The target is a nuclear transport factor 2 family protein from Streptomycetaceae.

Target sequence: MTTATADAGLYGEIQAFYAHHMRLVDDGHIDAWGETFTHDATISNNANPRPAHGRDAIVAVIRRAHAELAARGVQHRHWMGMTTVEPIDEHTVRATSYALLMAVGKDRAPQIDRSTACVDEIVRTEGRWQIRDRRVRHDALPA

Starting nanobody, numbered sequentially along the chain: DVQLVESGGGLVQPGGSLRLSCAASESTPSFLTMAWYRQGPGEQRELVAVIFSGGITYYADSVKGRFTISRDNAKNMVYLLMSNLRPEDTAVYYCNRLNSGPWGQGTQVTVSS

This is the structural model for those sequences.
């Protein structure tokens, strides 16, 4: 008999993974952030009809975006929550979350820049979690 | 207190081009995700293009390949370059934060032969 939800231990592992994952990108550690994806990972979203294929492509896009933000003195904070974790098999979970992207600028009040829903397939390989597939829906964009 | 002022609209022939500008009274466009919307006569306002705070862009299917959204950080400006204009592009164009109100007066684009 199998439940549709993770036990507390597995849930805690995924929460710890997301905390690590999001701090890396927000703090500008883009290569280390890239290591939280499998080599063949994909990201898709309703803002771009062509998914990003492969860790290198994902990192290249985000490195450019982070460099642009840094040049303008803009700090991002990803706030991920309302997470559910569904075991798919022994090495794979599906995690569904809401994510708010906060934009923080020098001498300005923090702003919610984007509201999204995120579905990740996360695999355990050699004792660590990595995202294999990420699907992002920006709430303000059409389906 | 932050205001977004649209400009650059006008009357143009089909196939023509226009560049719309969006000026912010403060640093909002250079800081946040910005978008262009349009509203035709008797229609609901629709999203046309988005430039995310990190520079990635999105376009509605109806304008993809013809319109380009861009940002000038030094001038705190957001632009919409419209090429190969069609009568169906006739609308009042607005810029704003993504799905944010209130709206400014917009700038009228009329495509007519």

All structures and effects on binding are computational predictions, not measurements.

## Ser27Asp and Asn99Leu

The predicted verdict on Ser27Asp in CDR1 with Asn99Leu in CDR3 is a gain. At position 27, a hydrogen bond to the target's Arg108 becomes a salt bridge. Where Asn99 touched the target's Ala140, leucine lies along its Ile112, Asp113 and Arg114 strand. Charge pairing, strand coverage or both may be responsible, and this variant becomes the current lead.

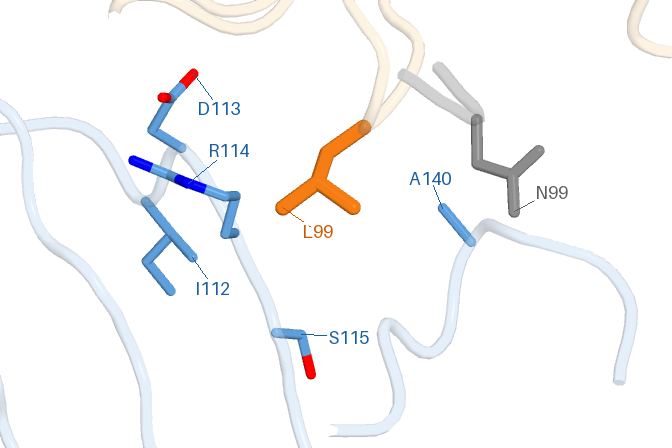
Asn99Leu, with the old side chain gray, the new one orange, and target residues including Ile112, Asp113 and Arg114 blue. These views use one predicted model apiece and draw its polar contacts as dashes; some don't hold up in repeat predictions, and the text doesn't count them.

## Tyr58Val and Arg97Pro

If tested, Tyr58Val in CDR2 with Arg97Pro in CDR3 should fall far behind the current lead. Valine keeps tyrosine's contact with the target's Ala47, but proline gives up arginine's hydrogen bonds to the target's Gln111 and Ile112 backbone, and the nanobody shifts. Proline's inability to donate hydrogen bonds is a plausible cause.

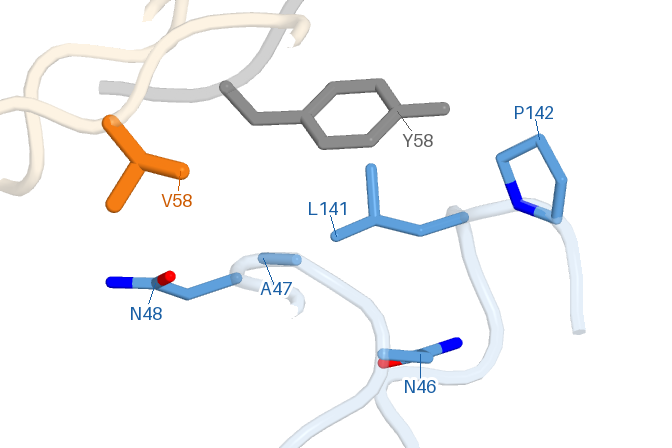
Tyr58Val beside target residues Ala47, Leu141 and Pro142.

## Gly54His and Leu99Phe

Gly54His with Leu99Phe is predicted to reduce affinity. In CDR2, histidine adds a hydrogen bond to the target's Arg114 and rests on its Ala65, which glycine only grazed. Phenylalanine trades the target's Ile112 and Asp113 for Ser115 and Ala140, while the binder's Asn73 leaves target Arg72. These losses may outweigh the additions.

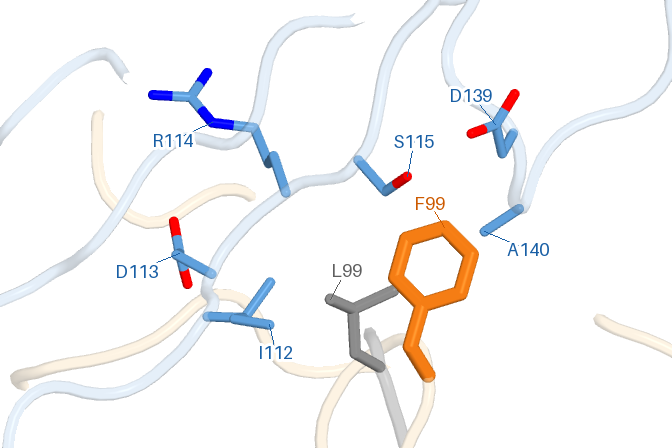
Leu99Phe beside target residues Ile112 to Ser115 and Ala140.

## Gly54Ser and Leu98Trp

For Gly54Ser with Leu98Trp, the computed verdict is a large loss. Serine meets the target's Ala65, and tryptophan extends from its Ala140 to Arg114 and Leu141. However, the binder's Leu99 loses target Ile112 and Asp113, and its Phe31 loses target Ala103. The bulky indole may displace neighbouring contacts.

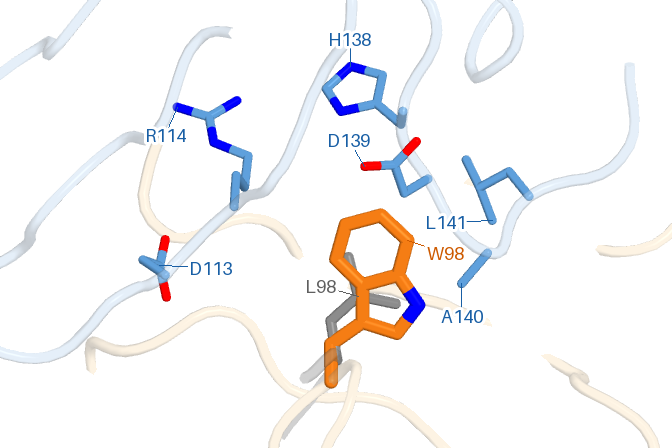
Leu98Trp with the target's Arg114, Ala140 and Leu141.

## Phe52Tyr and Ser53Thr

A variant carrying Phe52Tyr and Ser53Thr in CDR2 is expected to trail the current lead. Tyrosine retains the ring's contacts with the target's Ala47, Arg114 and His138. Threonine moves serine's hydrogen bond from target Asp113 to Arg114, and the binder's Phe31 loses target Gly105. These modest changes do not clearly explain the decline.

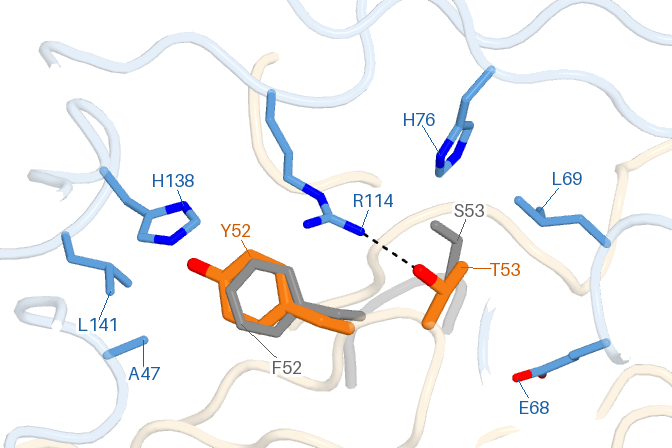
Phe52Tyr and Ser53Thr near target residues Ala47, Arg114 and His138.

## Ser30Leu and Leu98Gly

Ser30Leu with Leu98Gly is modelled as strongly affinity-reducing. Ser30 only brushed the target's Arg72, and leucine finds no stable partner. Glycine gives up Leu98's contact with target Ala140. The nanobody shifts, gaining contacts around the target's Ala140 and Leu141 while losing others at Ala103, Gly105 and Asp113, so the side chain at 98 may help set its orientation.

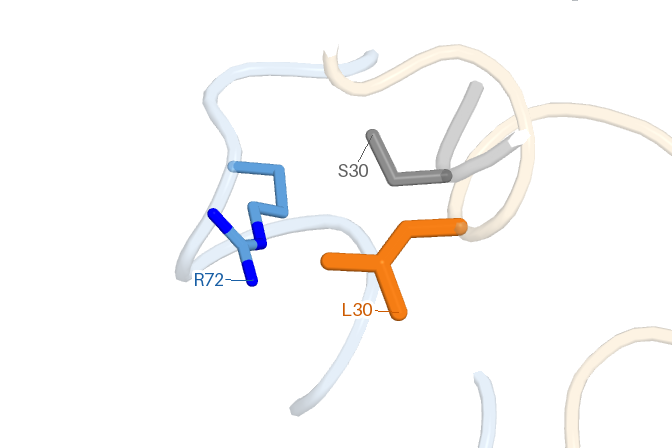
Ser30Leu and the target's Arg72.

## Ser30Gln and Ser53Arg

Ser30Gln with Ser53Arg comes out as a predicted loss. Glutamine reaches the target's Gln111, but the binder's Leu32 leaves that residue and its Phe31 loses target Ala103 and Gly105. Arginine hydrogen-bonds to target His76 instead of Asp113 and brings its positive charge close to target Arg114. Repulsion and looser CDR1 packing could both contribute.

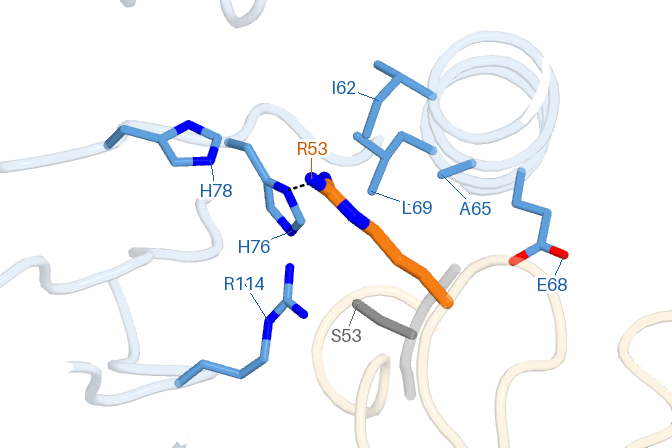
Ser53Arg among target residues Ala65, His76 and Arg114.

## Phe31Ile and Leu98Met

In a test, Phe31Ile with Leu98Met should finish about level with the current lead. Isoleucine keeps the target's Val74 and Arg108 but loses Ala103 through Gly105, while methionine keeps target Ala140 and adds Leu141. These hydrophobic replacements may each be tolerated, or their effects may cancel. Neither is carried forward.

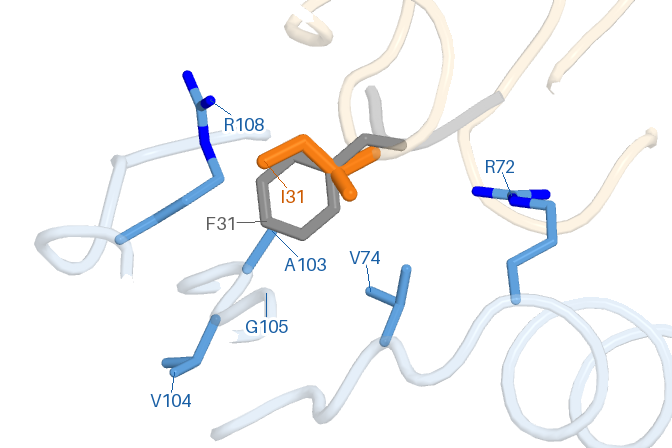
Phe31Ile beside the target's Val74, Ala103 to Gly105 and Arg108.

## Pro29Val and Ser53Asn

Pro29Val with Ser53Asn is predicted to enhance affinity. Position 29 has no lasting target contact before or after. Asparagine exchanges serine's hydrogen bond to target Asp113 for one to Arg114 and also touches Leu69. The binder's Phe31 gains target Gln111, and its Gly54 backbone bonds to target Glu68. The neutral amide may fit this polar site better, though valine could act through loop shape. Both substitutions join the current lead.

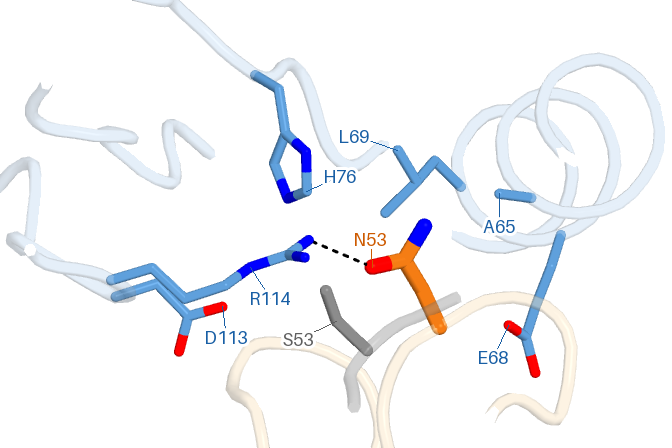
Ser53Asn among target residues Leu69, Asp113 and Arg114.

## Phe52Leu and Asn53Ser

The computed verdict on Phe52Leu with the reversion Asn53Ser is a loss. Leucine keeps the target's Arg114 but no longer reaches Ala47 or His138. Serine hydrogen-bonds to the target's His76 and Asp113, and through its backbone to Arg72, yet leaves Leu69 and Arg114. Both side chains are smaller, suggesting that the new bonds cannot repay the lost packing.

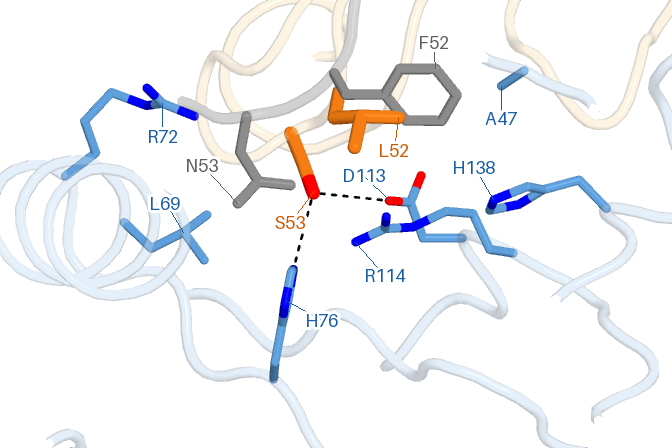
Phe52Leu and Asn53Ser with the target's Ala47, Leu69, Arg114 and His138.

## Phe31Trp and Leu32Arg

If tested, Phe31Trp with Leu32Arg in CDR1 should come out behind the current lead. Tryptophan, though larger, loses the target's Val104, Gly105 and Gln111. Arg32 turns leucine's contact with target Asp113 into a salt bridge and bonds to the Ile112 backbone, while the binder's Arg97 loses its bonds to that backbone and Gln111. The two arginines may compete for one site.

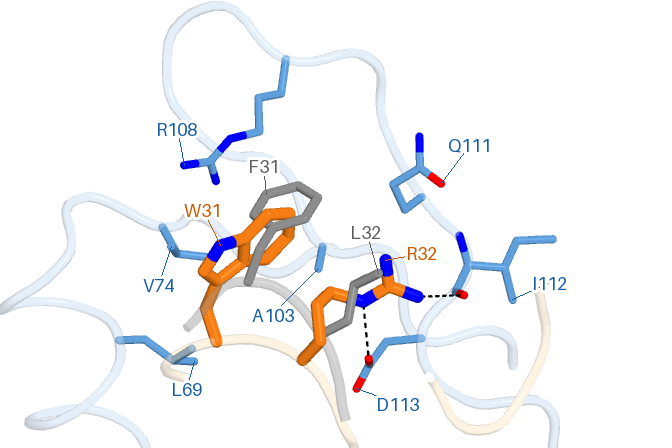
Phe31Trp and Leu32Arg near target residues Val74, Arg108 and Gln111 to Asp113.

## Leu32Asp and Leu98Phe

Leu32Asp with Leu98Phe is computed to be strongly affinity-reducing. The nanobody cannot be placed reliably, so its new contacts are unknown. The original leucines lay against the target's Gln111 and Asp113, and its Ala140, respectively. A carboxylate at 32 would plausibly repel Asp113.

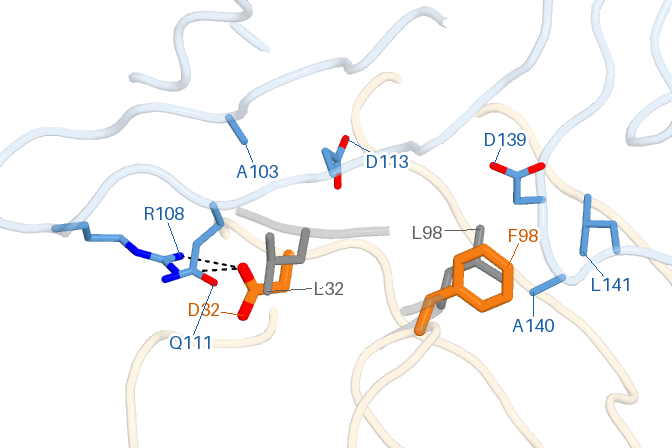
Leu32Asp and Leu98Phe with target residues Gln111, Asp113 and Ala140.

## Phe31Glu and Thr33Arg

For Phe31Glu with Thr33Arg, the prediction is a large loss. No trustworthy arrangement of the complex emerges, leaving only the old contacts as clues. Glutamate would put charge against the target's nonpolar Val74, Ala103 and Val104. Arginine, despite its complementary charge, may be too long to reproduce threonine's hydrogen bonding to target Asp113.

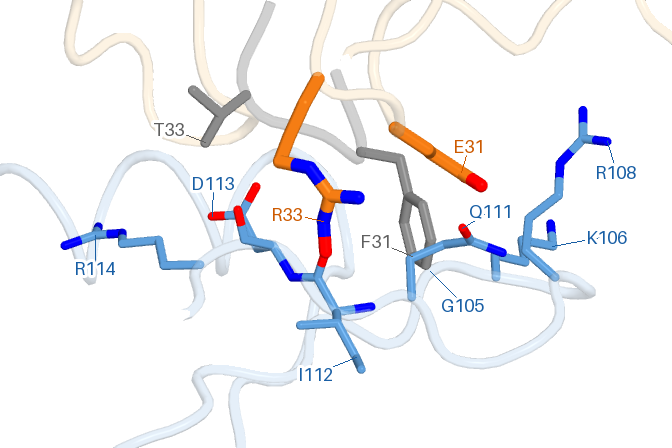
Phe31Glu and Thr33Arg with the target's Arg108, Gln111 and Asp113.

## Ser30Pro and Ile56Ser

Ser30Pro with Ile56Ser is expected to come out ahead of the current lead. Proline keeps serine's contact with the target's Arg72 and adds a backbone hydrogen bond to it, while position 56 in CDR2 loses a marginal contact with target Val61. New hydrogen bonds also link the binder's Asp27 to target Arg108, and its Asn53 to target Arg72 and His76. Proline may steady CDR1, although its effect is not isolated. Both substitutions are carried forward.

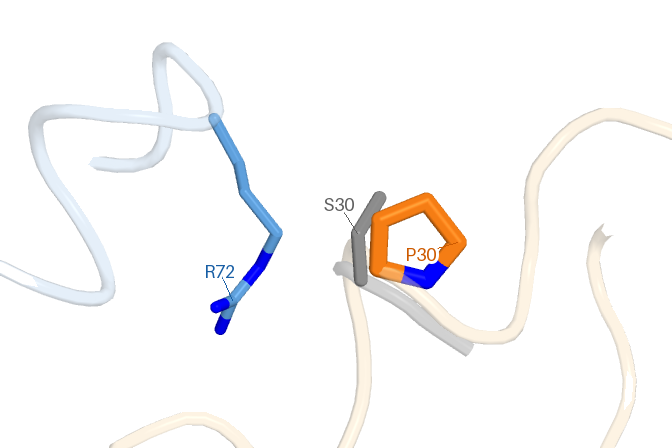
Ser30Pro beside the target's Arg72.

## Leu32Ile and Leu98Phe

Leu32Ile with Leu98Phe is predicted to lower affinity. Phenylalanine keeps the target's Ala140 and adds Leu141. Isoleucine holds target Gln111 but loses Asp113, as does the binder's Asn53, and framework Leu47 leaves target Leu141. Branching near the backbone may fit poorly at 32, and the ring may merely take over Leu47's contact.

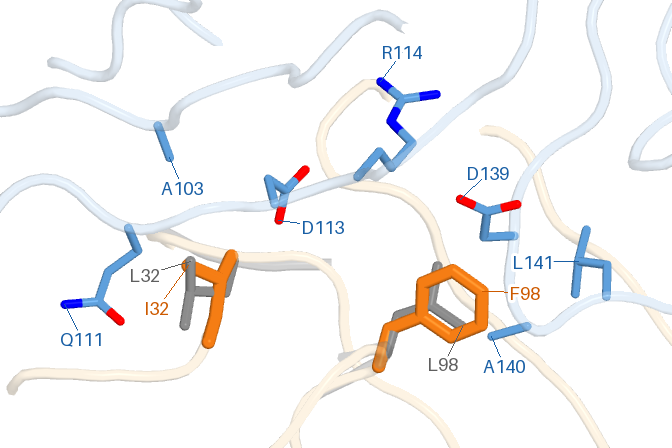
Leu32Ile and Leu98Phe near target residues Gln111, Asp113, Ala140 and Leu141.

## Pro30Asn and Leu32Tyr

The modelled verdict on Pro30Asn with Leu32Tyr is a large loss. Asparagine preserves the backbone bond to the target's Arg72 without proline's packing, and tyrosine loses target Asp113. The binder's Asn53 gains a bond to target Arg72 but leaves His76, and its Arg97 loses the target's Ile112 backbone. The aromatic ring may be too bulky for this spot.

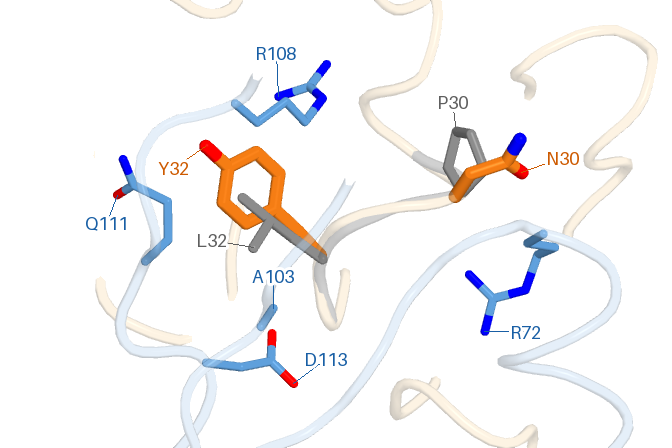
Pro30Asn and Leu32Tyr with the target's Arg72, Gln111 and Asp113.

## What the predictions favor

The best design carries Ser27Asp, Pro29Val, Ser30Pro, Ser53Asn, Ile56Ser and Asn99Leu. It is predicted to bind far better than the start, with a confidently modelled interface.

Final sequence: DVQLVESGGGLVQPGGSLRLSCAASEDTVPFLTMAWYRQGPGEQRELVAVIFNGGSTYYADSVKGRFTISRDNAKNMVYLLMSNLRPEDTAVYYCNRLLSGPWGQGTQVTVSS

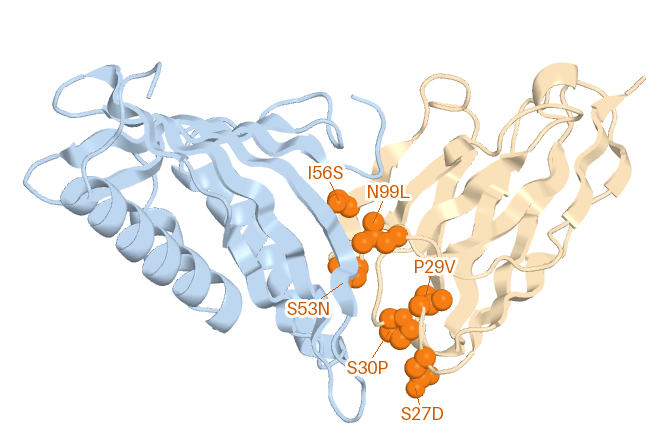
The final complex, with the target pale blue, the binder pale orange and the substituted side chains as orange spheres.

The predictions favor a binder that covers the target's Gln111 to Arg114 strand, using leucines at 32 and 99 for packing and Thr33 and Arg97 for hydrogen bonds. Hydrophobic side chains surround this core: Phe31 at the target's Val74 patch, Phe52 and Tyr58 at its Ala47, and Leu98 at its Ala140. Isoleucine at 31 with methionine at 98 appears acceptable.

Asn53 suits the polar site at target His76, Pro30 meets target Arg72, and Asp27 meets target Arg108, finally through a backbone hydrogen bond rather than a salt bridge. Since substitutions come in pairs, individual preferences remain inferences.

The predictions argue against charge at binder positions 31 to 33 and 53, replacing Leu32, proline at 97, glycine at 98, and aromatic rings at 98 or 99. Above all, they disfavor new contacts made at the expense of the hold that Leu32, Arg97 and Leu99 have on the target's strand.